Side-chain substitutions in a minibinder against Stenotrophomonas acyl carrier protein

A serine at the start of a helix, flanked by an aspartate and a leucine, marked the site on the target, acyl carrier protein from Stenotrophomonas. The starting design was a 72-residue minibinder. All structures and binding effects were computed, and confirming them would take experiments.

Target sequence: MSALTLTQVRECIAAHLGHSVAGVGAHQRLAEDLDIDSLALHAVLLDLEEAGGVLPEPGAMAQVVTVADLHRALVADHAP

Starting binder: DRRPMKELVPRIVEYRDTGDEAVLDEIIDMINNIEDLEGLAYLVEFFEAAPDMAEYKIPILKAAKEYLARNQ

In the starting model, binder helix 1 covered target Leu39, Ala43 and Leu46 and formed salt bridges with nearby acidic residues. Helix 3 laid aromatic side chains around target His42, while binder Asp52 and Lys57 hydrogen-bonded to the serine, Ser38. All substitutions were in the binder, and each variant was compared with its parent, the best design at that point.

(1) Glu45→Trp + Ala50→Ser was predicted to make the binder much less potent. In helix 3, Trp45 kept the glutamate's contact with target Pro58 and added Met61, while loop position 50 still only grazed target Ser38. These contacts did not explain the loss.

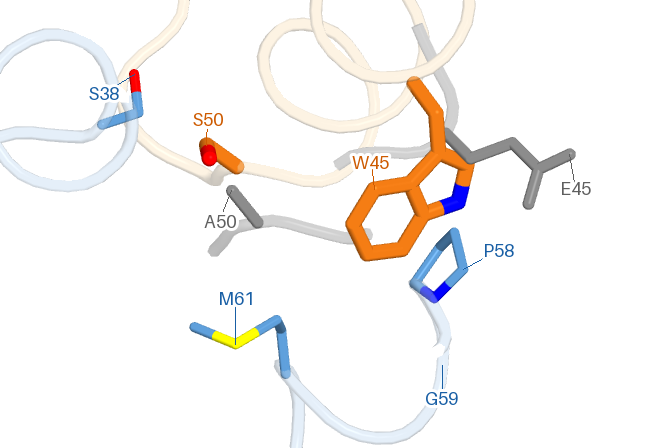
Glu45→Trp + Ala50→Ser near target Ser38, Pro58 and Met61, with old side chains gray, new ones orange and target residues blue. These views use one predicted model apiece and draw its polar contacts as dashes; the text goes by what most predictions agree on, which may be fewer bonds.

(2) With Tyr42→Trp + Glu45→Ala, predicted binding was about preserved. Trp42 retained the tyrosine's contacts with target His42, Leu55 and Pro58 and its hydrogen bond to the Pro56 backbone, and also reached Leu45 and Met61. Ala45 still met target Pro58, but binder Phe46 lost target Leu45, possibly offsetting any gain. The parent was kept.

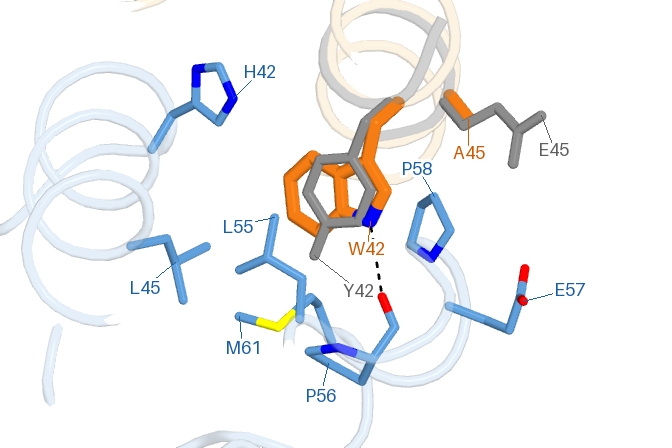
Tyr42→Trp + Glu45→Ala with target His42, Leu45, Pro58 and Met61.

(3) Following Leu43→Asp + Asp52→Ala, the binder was expected to bind far less tightly. Leu43 had rested against target His42, and Asp52 had hydrogen-bonded to target Ser38. The new complex could not be modelled reliably; burying a charge and removing hydrogen bonds were both plausible costs.

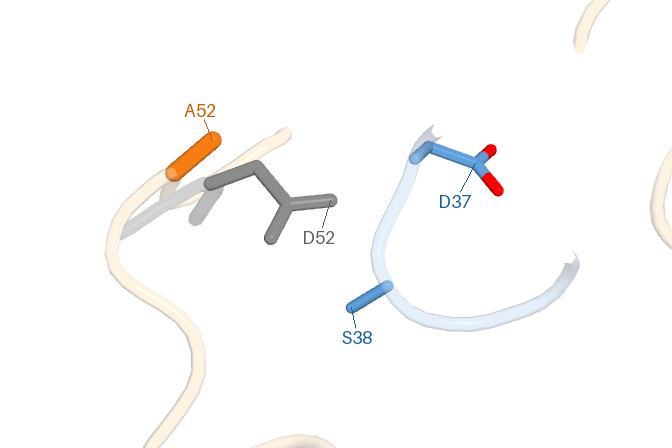
Asp52→Ala beside target Asp37 and Ser38.

(4) For the Glu45→Tyr + Ala49→Phe variant, the modelled interface bound much worse. Tyr45 added target Gly59 to the existing Pro58 contact, and Phe49 reached target Ala62, whereas alanine had only brushed Pro58. As in variant 1, extra aromatic contact from helix 3 accompanied an unexplained loss.

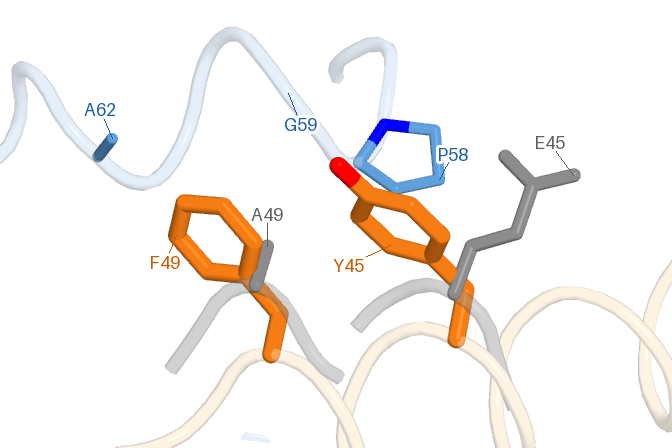
Glu45→Tyr + Ala49→Phe with target Pro58, Gly59 and Ala62.

(5) According to the prediction, Leu43→His + Tyr56→Leu made the binder much worse at holding the target. His43 gained a hydrogen bond to target His42 and contact with Leu46, but Leu56 in helix 4 hardly reached target Leu39, which the tyrosine had covered. Binder Tyr42 and Phe46 lost target His42 and Ser38, respectively, suggesting disturbed packing.

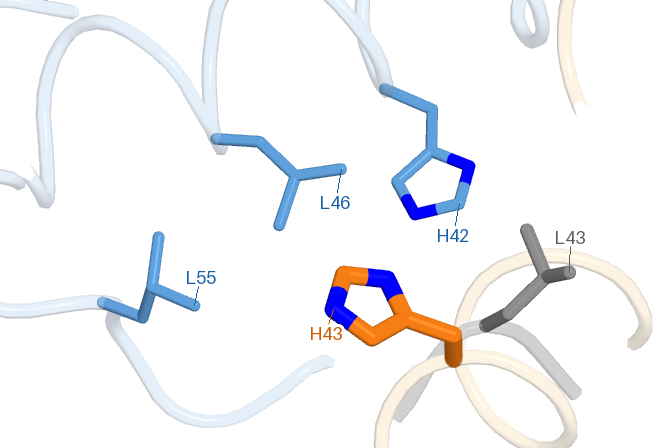
Leu43→His near target His42, Leu46 and Leu55.

(6) Asp1→Ser + Val13→Met was predicted to render the binder more potent. Position 1 made no lasting target contact either way. In helix 1, Met13 kept the valine's contact with target Leu39 and extended to Ala40. The longer nonpolar chain may have fitted better, although neither substitution was tested alone. This variant became the parent.

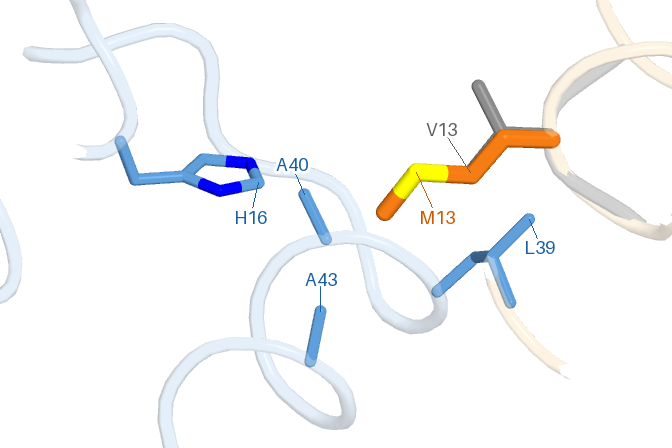
Val13→Met with target Leu39, Ala40 and Ala43.

(7) With Ala50→Asp + Asp52→Tyr, computed binding was greatly diminished. Asp52 had hydrogen-bonded to the backbone and side chain of target Ser38, whereas Tyr52 had no consistent partner. A new hydrogen bond from Asp50 to that serine apparently did not compensate, nor did removing a like charge near target Asp37.

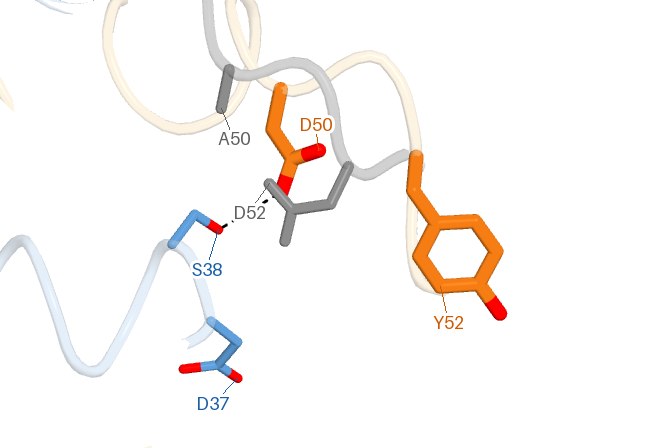
Ala50→Asp + Asp52→Tyr beside target Asp37 and Ser38.

(8) After Arg2→Trp + Met5→Gln, much looser binding was expected. Trp2 gave up the arginine's salt bridge to target Glu49 and found no stable contact. Gln5 stayed against target Leu46, where a polar amide was probably a poorer match than methionine.

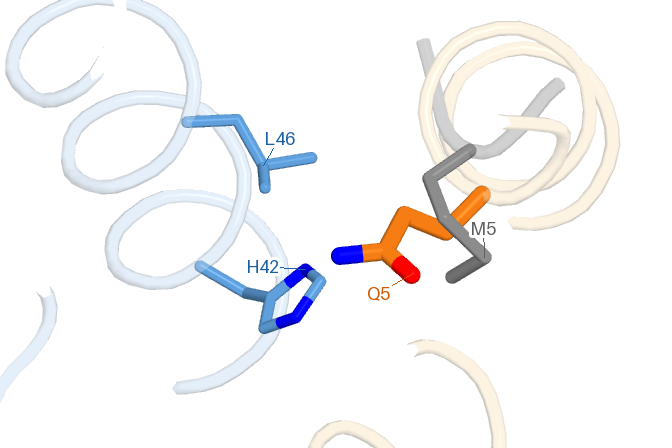
Met5→Gln near target His42 and Leu46.

(9) The Tyr42→Thr + Ala50→Ser interface was predicted to bind far worse. Threonine, seemingly too short to replace the ring, only skimmed target His42 and lost Leu55, Pro56 and Pro58. Position 50 remained marginal at target Ser38, and binder Asp52 lost its hydrogen bond to that residue's backbone.

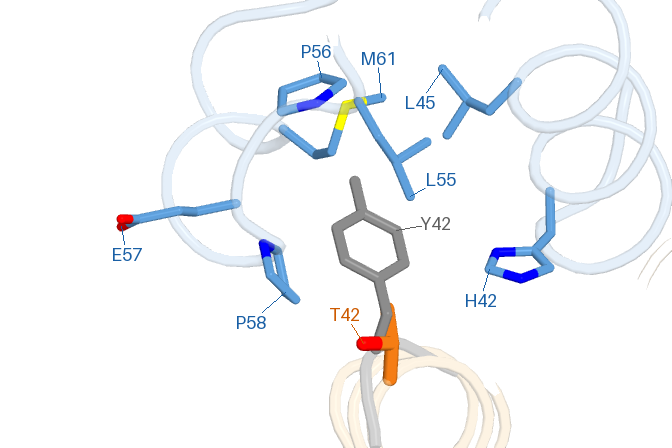
Tyr42→Thr with target His42, Leu55, Pro56 and Pro58.

(10) In the prediction, Met13→Gly + Tyr42→Ser left the binder much less able to hold the target. Gly13 lost target Ala40 and scarcely met Leu39, while Ser42 made only glancing contact with target His42 and Leu55. Both truncations probably removed useful packing, although binder Val9 now reached target Leu39.

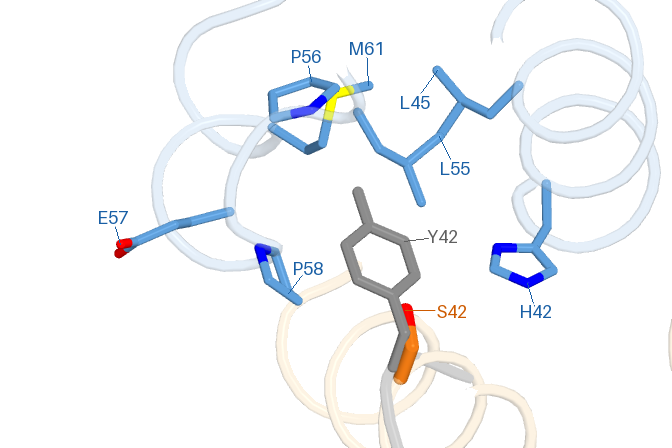
Tyr42→Ser with target His42, Leu55 and Pro58.

(11) Leu43→Asn + Tyr56→Asn sharply lowered predicted potency. The original side chains had lain against target His42 and Leu39, respectively. No dependable binding arrangement emerged, so a poor fit of small amides at these packing positions could only be inferred.

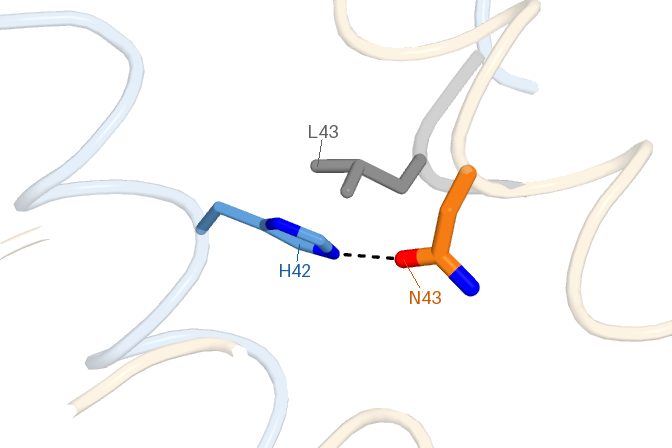
Leu43→Asn beside target His42.

(12) With Met5→His + Met13→Val, modelled binding was strongly diminished. His5 still touched target Leu46, but the return to Val13 gave up target Ala40, and the salt bridge to target Glu49 passed from binder Arg2 to Arg3. This was consistent with variants 6 and 8 without separating the roles of the methionines.

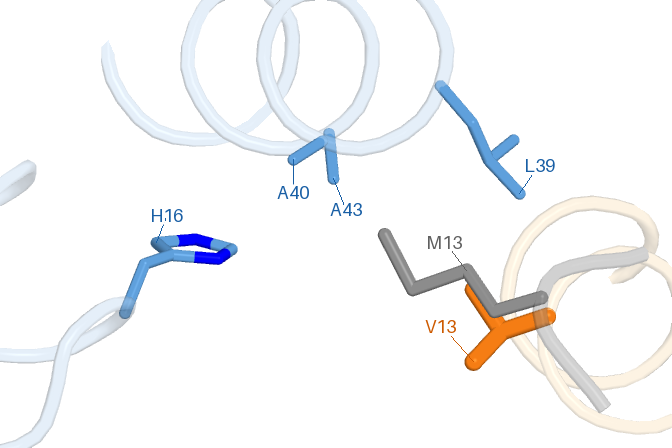
Met13→Val near target Leu39, Ala40 and Ala43.

(13) Following Met5→Tyr + Tyr42→Trp, the binder was expected to bind much less tightly. Tyr5 kept target Leu46 and hydrogen-bonded to His42, and Trp42 spread as in variant 2, but binder Arg2 lost its salt bridge to target Glu49. The earlier tolerance of Trp42 suggested crowding by Tyr5, alone or together with the tryptophan.

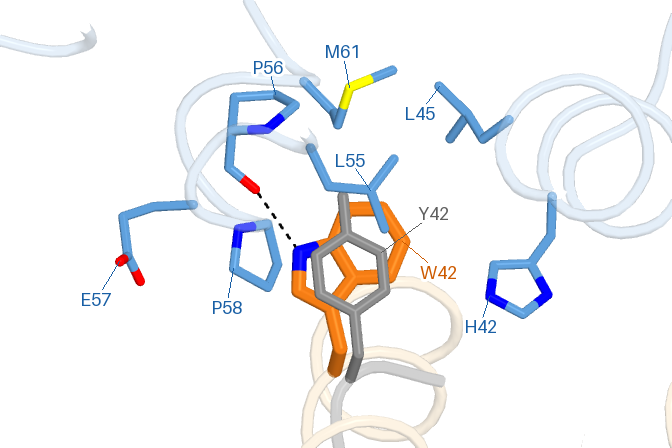
Tyr42→Trp with target His42, Leu45, Leu55 and Met61.

(14) For Val9→Phe + Ala49→Val, the computed interface bound worse. Phe9 extended beyond target Ala43 to Leu39, His42 and Leu46, and Val49 settled against target Pro58, which alanine had only grazed. The added contacts offered no explanation, though the extra bulk may have strained the fit.

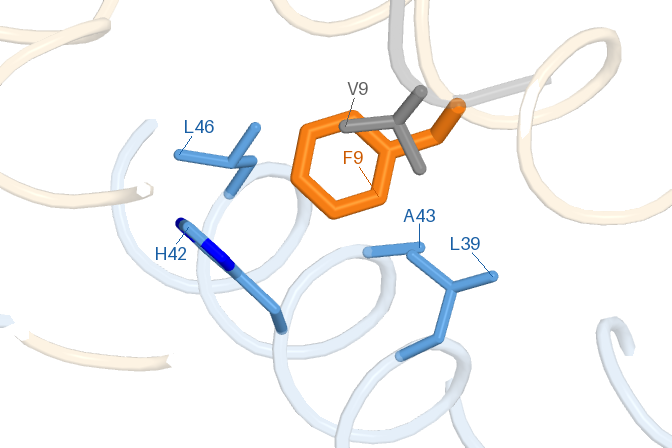
Val9→Phe among target Leu39, His42, Ala43 and Leu46.

(15) According to the model, Tyr42→Glu + Phe47→His made the binder far worse at holding the target. Glu42 kept none of the tyrosine's contacts, as might be expected of a carboxylate facing a largely nonpolar patch. His47 retained target Leu39 and gained a hydrogen bond to His42, apparently without compensating.

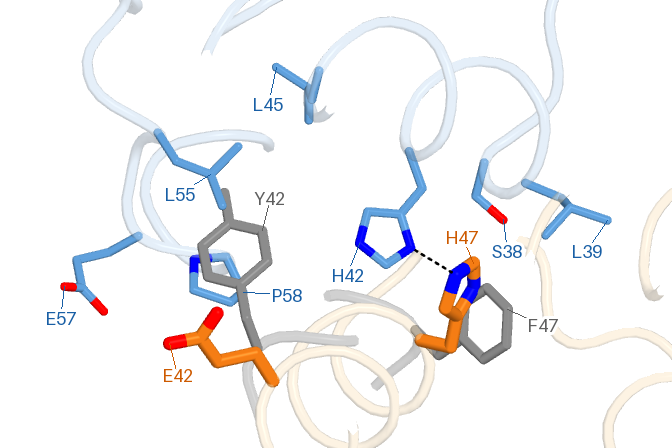
Tyr42→Glu + Phe47→His near target Leu39, His42, Leu55 and Pro58.

(16) Lys6→Ala + Phe47→Tyr was predicted to leave the binder less potent. Ala6 lost the lysine's salt bridges to target Asp47 and Glu50 and most of its contact with Leu46. Tyr47 kept target Leu39 and hydrogen-bonded to His42, which binder Tyr42 no longer lay against. Either change could have contributed.

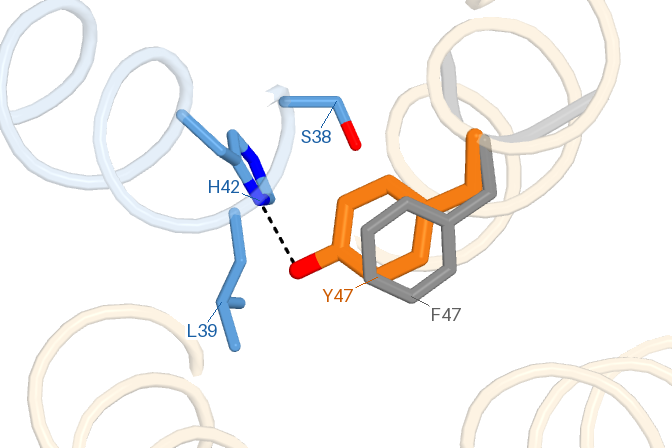
Phe47→Tyr with target Ser38, Leu39 and His42.

(17) With Arg16→Glu + Glu45→Gln, predicted binding was diminished. Glu16 still touched target Leu39, but the salt bridge to target Asp37 gave way to a presumably repulsive pairing of like charges. Gln45 kept target Pro58, while binder Asp52 lost its hydrogen bond to the target Ser38 backbone.

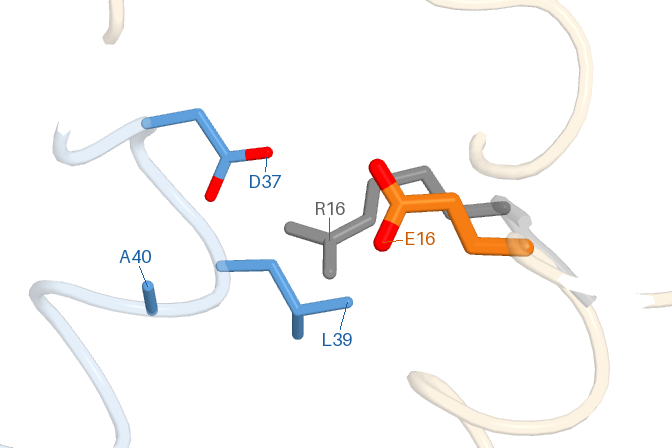
Arg16→Glu beside target Asp37, Leu39 and Ala40.

(18) After Leu43→Gln + Glu45→Lys, far weaker binding was expected. The new side chains met target His42 and Pro58, respectively, as the old ones had, so the contacts left the loss unexplained. It did resemble the other variants with a polar residue at binder position 43.

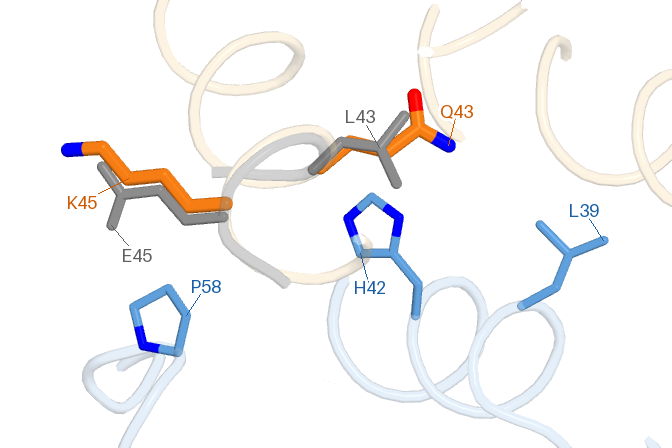
Leu43→Gln + Glu45→Lys with target Leu39, His42 and Pro58.

(19) For the Phe47→Leu + Ile60→Val variant, the interface was predicted to bind better. Leu47 in helix 3 lay against target Ser38, whereas phenylalanine had met Leu39; position 60 in helix 4 had no persistent target contact before or after. The smaller nonpolar side chains may have eased packing, but their contributions were not separated. Both were retained.

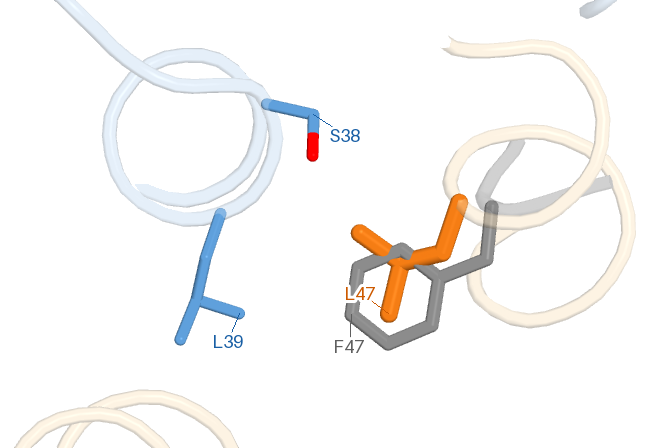
Phe47→Leu beside target Ser38 and Leu39.

Variant 19 was the best design overall, carrying Asp1→Ser + Val13→Met + Phe47→Leu + Ile60→Val. It was predicted to bind better than the starting design, and its interface was modelled with confidence.

Final binder: SRRPMKELVPRIMEYRDTGDEAVLDEIIDMINNIEDLEGLAYLVEFLEAAPDMAEYKIPVLKAAKEYLARNQ

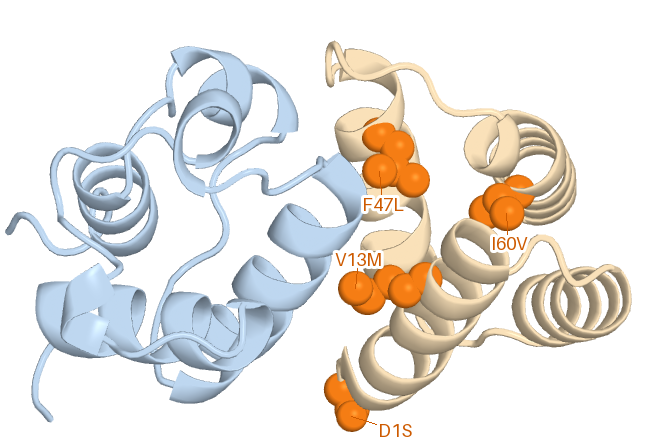
The final complex, with the target pale blue, the binder pale orange and side chains that differ from the start as orange spheres.

The predictions favored a nonpolar center bordered by complementary charges. On binder helix 1, this meant Met5 and a compact Val9 against target Leu46, and Ile12 and Met13 over target Leu39, joined by Tyr56 from helix 4. Basic side chains at binder positions 2, 6 and 16 paired with target Glu49, Asp47 and Glu50, and Asp37, respectively. On helix 3, the favored designs had a large aromatic residue at 42 and leucines at 43 and 47; Phe46, never varied, spanned the target from Ser38 to Met61. Binder Asp52 and Lys57 supplied hydrogen bonds to target Ser38.

The predictions disfavored variants with small or acidic residues at binder position 42, polar residues at 43, added bulk at 5, 9, 45 or 49, or loss of Asp52, Tyr56 or the helix 1 salt bridges. Extra contacts alone did not ensure better predicted binding. Because substitutions always came in pairs, these preferences for single positions remained inferences.